# Tuning a minibinder's interface, mutant by mutant

The target is an alanine racemase N-terminal domain-containing protein from unclassified Candidatus Omnitrophota.

Target sequence, possibly a single domain of the protein: MERKMEAAGKKMETFIQVNTSGERTKFGISPQEVDEFVDEVLKTKCCEFLGFMTMAPLTNEEDIIRSCFRKLREIRDRVSERLNTRLYLSMGMSNDYQIAVEEGADFLRIGRAIFGGEI

Starting minibinder: QRARLERPSSILIRIDDDLADQGTGVVRVEFYDDETGDLIGSFEIERARVTPAELVEIIERLLALLQ

Folding the sequences together gives this model.
Amino acid sequence: MERKMEAAGKKMETFIQVNTSGERTKFGISPQEVDEFVDEVLKTKCCEFLGFMTMAPLTNEEDIIRSCFRKLREIRDRVSERLNTRLYLSMGMSNDYQIAVEEGADFLRIGRAIFGGEI
Amino acid sequence: QRARLERPSSILIRIDDDLADQGTGVVRVEFYDDETGDLIGSFEIERARVTPAELVEIIERLLALLQ
Repeated sequence: MERKMEAAGKKMETFIQVNTSGERTKFGISPQEVDEFVDEVLKTKCCEFLGFMTMAPLTNEEDIIRSCFRKLREIRDRVSERLNTRLYLSMGMSNDYQIAVEEGADFLRIGRAIFGGEI
Repeated sequence: QRARLERPSSILIRIDDDLADQGTGVVRVEFYDDETGDLIGSFEIERARVTPAELVEIIERLLALLQ
């Protein structure tokens, strides 16, 4: 499933959401569908394709979280090379943004976990 | 006040490391209201002087201020 970042004033900035965890309840296309979906997004005139997004499982297992983010980075790197363009990684939320930064995230989404002083 | 809990529903953080190619690079970090797309704040730091862990620490401090 595609997740869009709303930006003031211009084209609709677009990330392709990929299910990197294999969880059936998570949104996103499978890694095997990426190239076909990228080709479809590139045909869309109103969207600026910025890269890929994923959500890691809610778990304390840091290796699992890191594996999900590395998989997205590997997908981004391969597609970026195929298209010869800079693509970005949108990954990392309140419970795992530290790992996401370590794995090269370009965009993080931090929710209301700030409420109460936790991140 | 219930409104304050909904007002900061989420913050989008962009980490822009593109500025570094000339050997004097910086990492620019931008904070956006995820719902409106408005830029809330930003900072720059020399890439050579920050590790990922230090960058996270700075982000955490600034998130506390954006309450």

All structures and binding effects described here were computed, and none is an experimental finding.

## 1. Mutant I15V/V56L

Introduced into the starting binder, I15V/V56L was a setback for predicted binding. It shortened a side chain on the binder's first strand and enlarged one on its second helix. Neither design could be placed reliably on the target, so contacts could not explain the result. The starting sequence was kept.

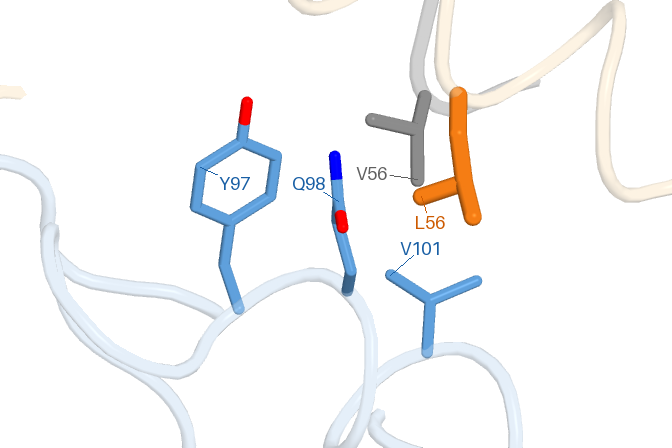
V56L near target Y97, Q98 and V101, with the old side chain gray, the new one orange and target residues blue. Only one of the repeated predictions is pictured each time, with dashes for its possible hydrogen bonds; the discussion ignores those that don't recur across predictions.

## 2. Mutant R4T/I13T

The takeaway for R4T/I13T was that predicted binding held roughly steady. Threonine replaced a charged residue in the binder's first helix and a hydrophobic one on its first strand. The binding mode remained uncertain, so the tie said little about either position, and neither mutation was retained.

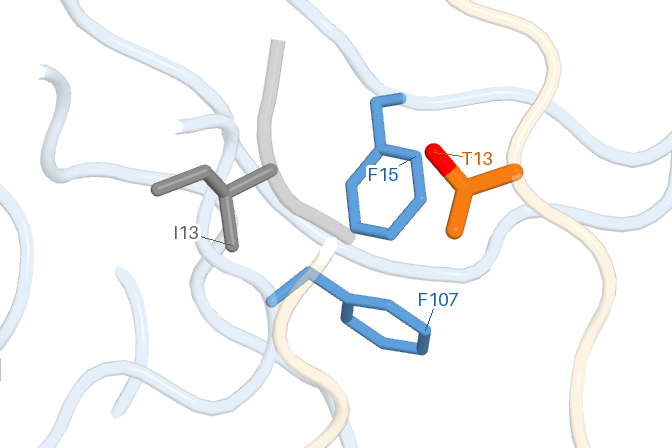
I13T near target F15 and F107, with the old binder laid onto the new pose.

## 3. Mutant I11V/L62F

Against the best design so far, I11V/L62F won on predicted binding by a wide margin. A well-defined complex emerged, in which binder V11, on the first strand, formed a backbone hydrogen bond with target I110 and rested against target F115. Binder F62, on the second helix, made no lasting contact with the target.

The smaller valine may have let the two strands pair, or the phenylalanine may have settled the binder's own fold. Their effects could not be separated, and both were carried forward.

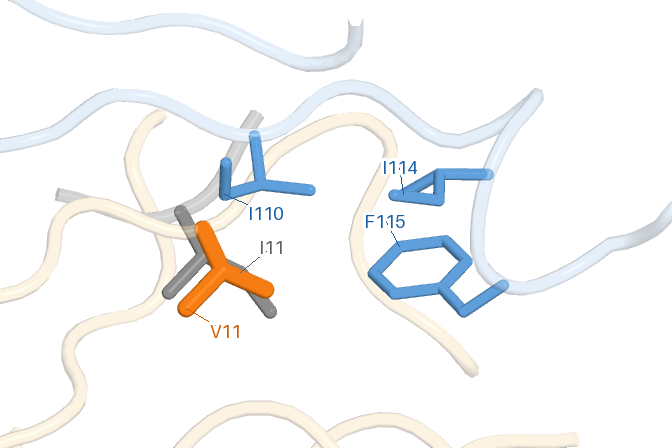
I11V with target I110, I114 and F115.

## 4. Mutant S9E/V56I

As a result of S9E/V56I, predicted affinity toward the target was gained. In a binder loop, E9 kept serine's backbone hydrogen bond with target R112 and added a salt bridge to that arginine. On the second helix, binder I56 lay against target Q98 and V101, as valine had.

Either the new charge pair or a snugger fit from isoleucine's extra carbon could have helped. This mutant became the best design so far.

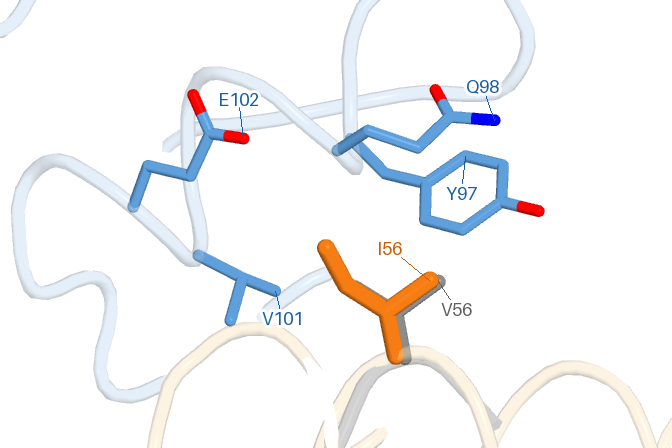
V56I with target Y97, Q98, V101 and E102.

## 5. Mutant R14G/L63V

As I read the prediction, R14G/L63V was a large loss for binding. Binder R14, on the first strand, had leaned on target F107, while binder L63, on the second helix, had covered target I110 and F115. The mutant bound differently, with G14 only grazing target M12 and E13 and the V63 backbone hydrogen bonding to target R112.

Both mutations removed nonpolar surface, and glycine also tends to destabilize strands, so either may have undermined the earlier arrangement. Both were discarded.

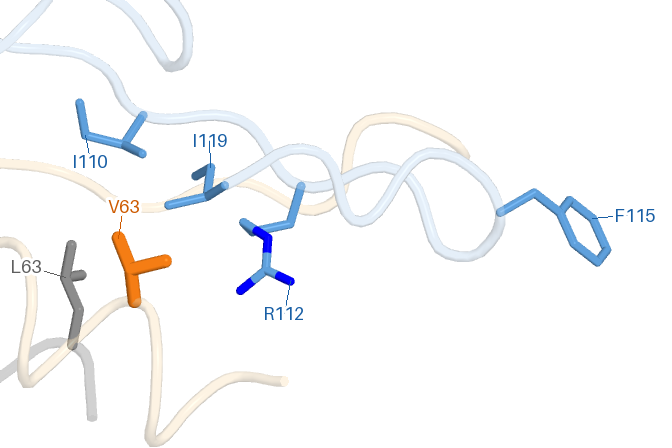
L63V with target I110, R112, F115 and I119.

## 6. Mutant Q1R/R7G

Introduced into this binder, Q1R/R7G was an essentially neutral change for modelled binding. Binder position 1 had no stable target contact before or after. Glycine at position 7, in the first helix, removed a positive charge that had sat near target R112, but the salt bridge from binder E9 to that arginine also disappeared.

The two effects may have cancelled, or neither mattered much. The best design so far was unchanged.

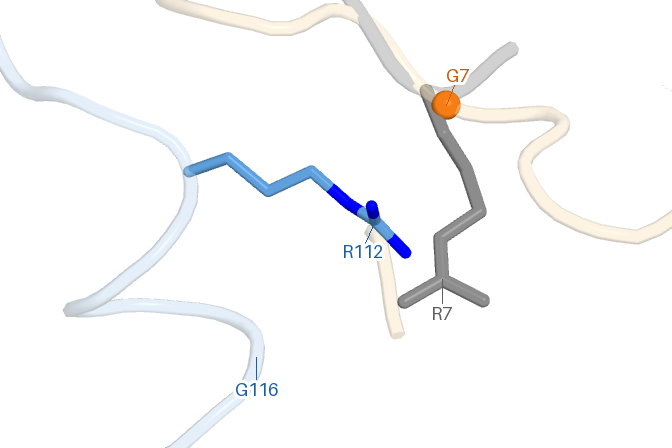
R7G with target R112 and G116.

## 7. Mutant I13L/R14K

The takeaway for I13L/R14K was that predicted binding deteriorated sharply. Like isoleucine, binder L13 formed a backbone hydrogen bond with target L108 and nestled against target L108 and I110. Binder K14 kept arginine's contact with target F107, and binder I15 even gained one with target D106.

These contacts did not explain the drop. Leucine suits strands less well than β-branched isoleucine does, which may have contributed, but the lysine could also have been responsible. Neither mutation was kept.

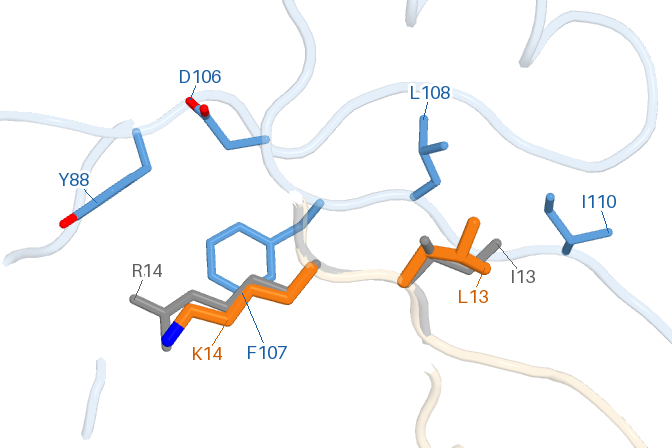
I13L/R14K with target Y88, D106, F107, L108 and I110.

## 8. Mutant R7Y/L55V

Against the best design so far, R7Y/L55V was predicted to roughly tie on binding. Binder Y7 lay against target R112, replacing a close approach of like charges. On the second helix, binder V55 preserved leucine's contact with target V101.

Both positions seemed tolerant, although a gain at one could have hidden a loss at the other. The pair was not carried forward.

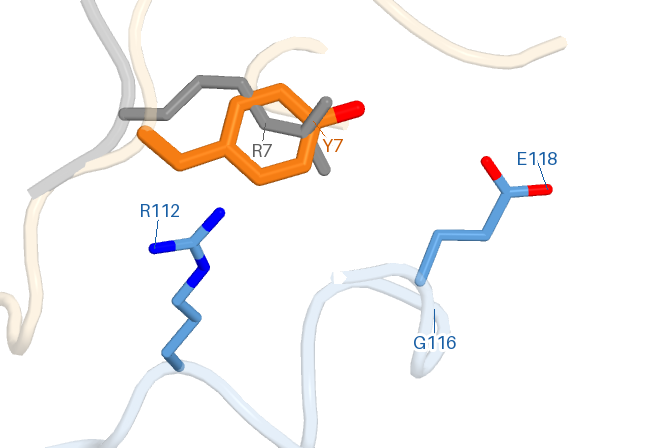
R7Y with target R112, G116 and E118.

## 9. Mutant I13M/D21W

As a result of I13M/D21W, much of the predicted affinity was lost, and the binder moved. Its residue 13 left target L108 and I110 to pair backbones with target F15 and contact target F15, M53 and F107. In a binder loop, D21 had formed a salt bridge with target R86. W21 instead touched target L50, Y88, D106 and F107, and its backbone hydrogen bonded to target E13.

The new hydrophobic contacts apparently did not make up for the earlier strand pairing and charge pair. The mutant was set aside.

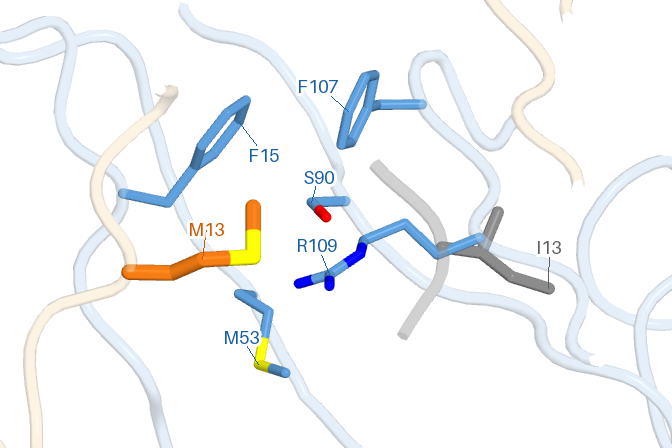
I13M near target F15, M53 and F107, with the old binder laid onto the new pose.

## 10. Mutant I15W/L66T

The way I see it, I15W/L66T was a heavy loss for predicted binding. Binder I15 had made a backbone hydrogen bond with target D106, and binder L66, on the second helix, had rested on target F115. The mutant could no longer be positioned with any certainty.

Tryptophan may have been too bulky beside the paired strands, and threonine may have been too small and polar a partner for the target's phenylalanine. Both were dropped.

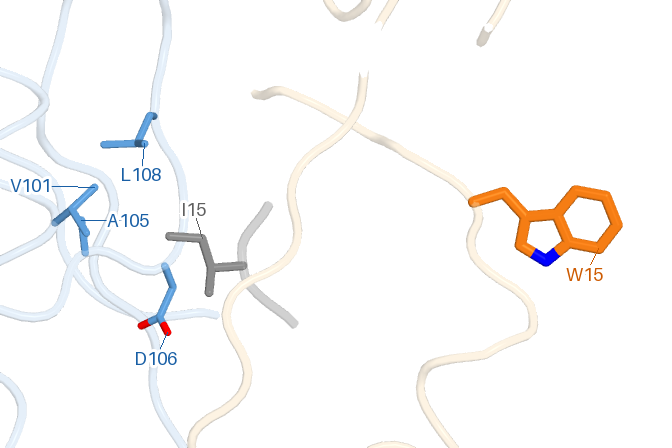
I15W near target V101, A105, D106 and L108, with the mutant laid onto the earlier design's pose.

## 11. Mutant R7G/P52E

Introduced into this binder, R7G/P52E was a major setback for computed binding. Binder G7 only brushed target R112. Binder P52, on the second helix, had sat against target E102, whereas E52 just skimmed target V101. Along that helix, L55, I59 and L66 lost their respective contacts with target V101, Y97 and F115, while elsewhere binder D18 gained packing against target R86.

Because R7G had been tolerated in mutant 6, P52E was the likelier cause. A negative charge near target E102, or the loss of proline's rigidity, may have loosened the helix's hold. Neither mutation was retained.

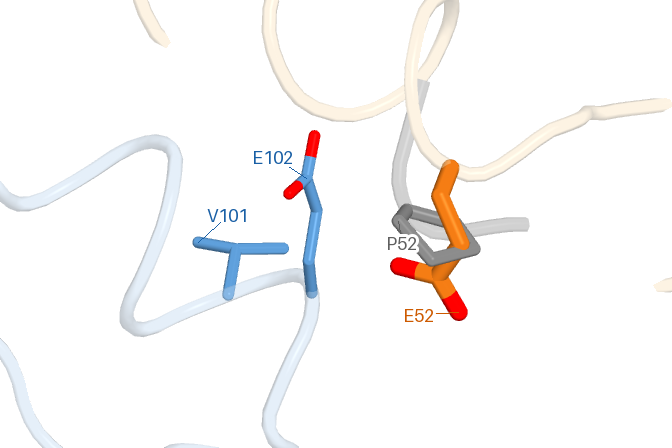
P52E with target V101 and E102.

## 12. Mutant R7G/I13V

For R7G/I13V, the takeaway was that modelled binding stayed about level. Binder V13 kept the backbone bond and packing with target L108 but no longer reached target I110. The backbone of binder G7 hydrogen bonded to target R112, which lost its salt bridge with binder E9. Binder I59 also came away from target Y97.

Valine is β-branched like isoleucine, so the tie fitted the idea that this shape suits position 13. The best design so far remained in place.

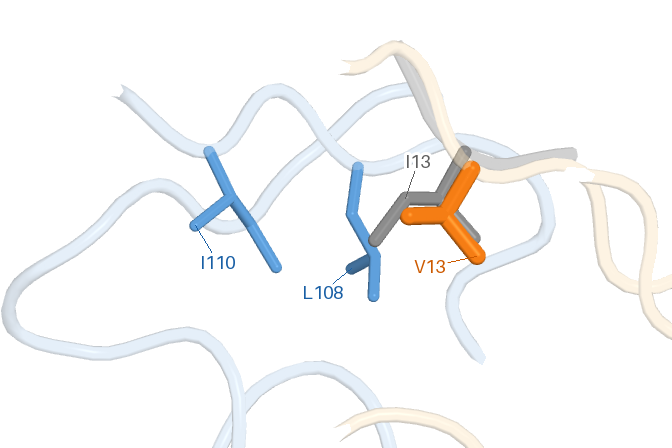
I13V with target L108 and I110.

## 13. Mutant I13N/E60Y

Against the best design so far, I13N/E60Y lost badly on predicted binding. The binder shifted, and its residue 13 exchanged target L108 and I110 for a backbone pairing with target F15 and a hydrogen bond to target Q17. On the second helix, binder E60 had both hydrogen bonded to and pressed against target Y97, which Y60 scarcely reached.

Polar asparagine was probably a poor match for the hydrophobic patch, though the lost bond to the target's tyrosine may also have counted. The pair was rejected.

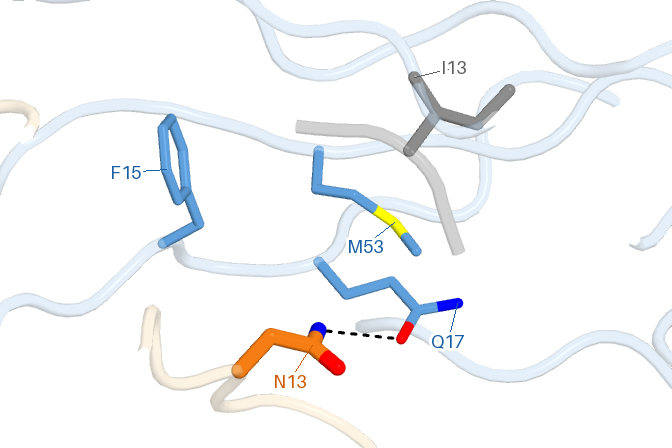
I13N near target F15, Q17 and M53, with the old binder laid onto the new pose.

## 14. Mutant D34W/L63E

As a result of D34W/L63E, computed affinity toward the target fell. In a binder loop, W34 still lay against target R109 but lacked aspartate's salt bridge. Binder E63 hardly met target I110, where leucine had engaged both I110 and F115. Binder V11 and E60 lost their packing with target F115 and Y97, respectively, and target R112 traded its salt bridge with binder E9 for contact with binder R7.

Placing a charge on a nonpolar patch and removing a charge pair were both plausible costs. Neither mutation was kept.

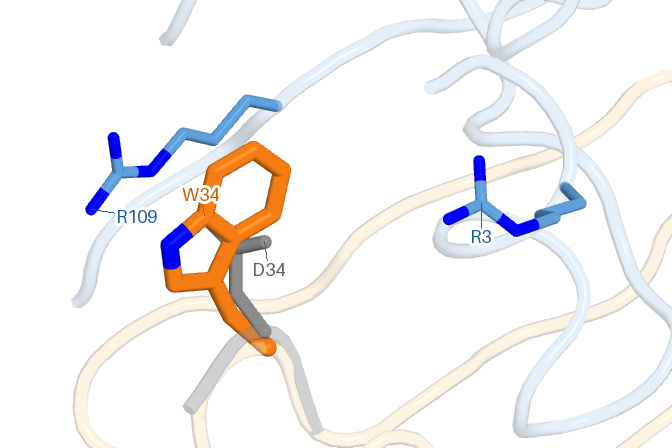
D34W with target R3 and R109.

## 15. Mutant P8V/E54R

As I read it, P8V/E54R was a gain for predicted binding. In a binder loop, P8 had made only glancing contact with target R112 and F115. The backbone of V8 now hydrogen bonded to target R112, as did that of binder L5, while binder E9 lost its salt bridge. Binder I15 gained contact with target L108. Position 54, on the second helix, had no persistent target contact in either form.

Removing proline may have freed the backbone to gather around the target's arginine, although an indirect effect of E54R could not be excluded. Both mutations were carried forward.

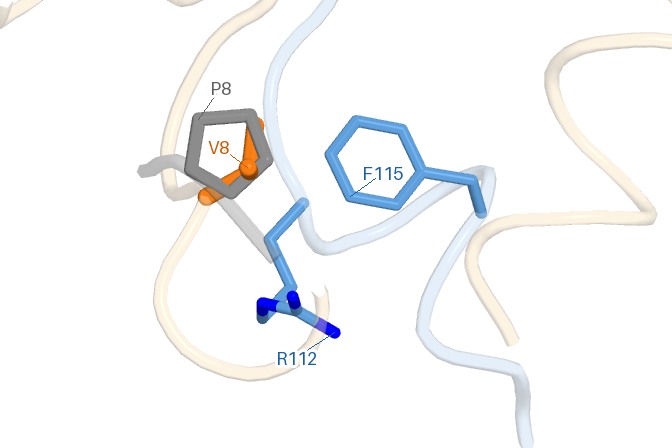
P8V with target R112 and F115.

## 16. Mutant E6Q/I56K

Introduced into this binder, E6Q/I56K was a severe setback for predicted binding. Binder Q6, in the first helix, kept glutamate's backbone hydrogen bond to target R112. Binder K56 still touched target Q98 and V101 and added a salt bridge with target E102. However, hydrogen bonds from binder L5 to target R112 and from binder E60 to target Y97 vanished, as did the contact between binder I15 and target L108.

Position 56 may need a compact hydrophobic side chain more than a charge pair, though E6Q was not tested separately. The mutant was discarded.

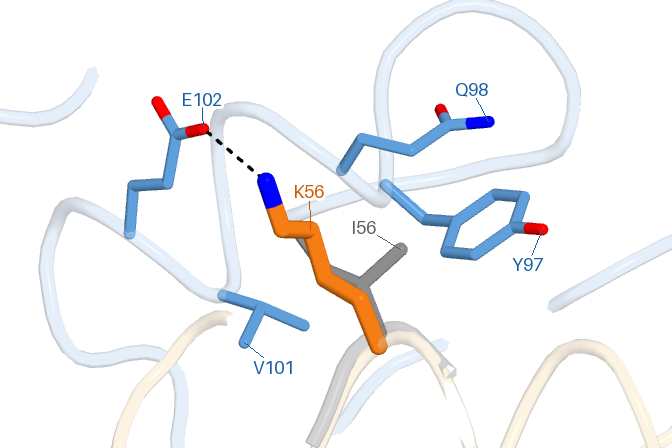
I56K with target Y97, Q98, V101 and E102.

## The final design and what this target wants

Mutant 15 was the best overall, carrying P8V/S9E/I11V/E54R/V56I/L62F. It was predicted to bind far better than the starting design, with a confidently modelled interface.

Final sequence: QRARLERVESVLIRIDDDLADQGTGVVRVEFYDDETGDLIGSFEIERARVTPARLIEIIERFLALLQ

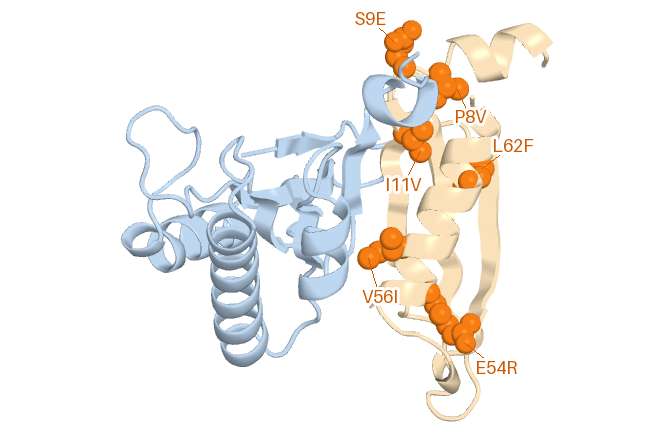
The final complex, with the target pale blue, the binder pale orange and side chains that differ from the start as orange spheres.

The predictions favored a binder strand whose positions 11, 13 and 15 paired backbones with target I110, L108 and D106. Hydrophobic, β-branched side chains suited these sites: valine at 11, isoleucine or valine at 13, and isoleucine at 15. Between them, binder L12 and R14 covered target F107.

On the second helix, the favored design set P52, L55, I56 and I59 against target Y97, Q98, V101 and E102, with binder E60 hydrogen bonding to the tyrosine. Binder L63, L66 and Q67 gathered around target F115. Acidic loop residues met the target's arginines, with binder D17 and D18 at R86 and binder D34 at R109. Target R112 was held by the backbone of binder positions 5, 6, 8 and 9, and a salt bridge there appeared dispensable.

Since mutations came in pairs, the cautions are inferences. The predictions disfavored leucine, methionine or asparagine at binder position 13, replacement of R14, great bulk at 15, charges at 52, 56 or 63, and smaller side chains at 63 or 66. They favored keeping the paired strand and the nonpolar helix face intact over adding new contacts at their expense.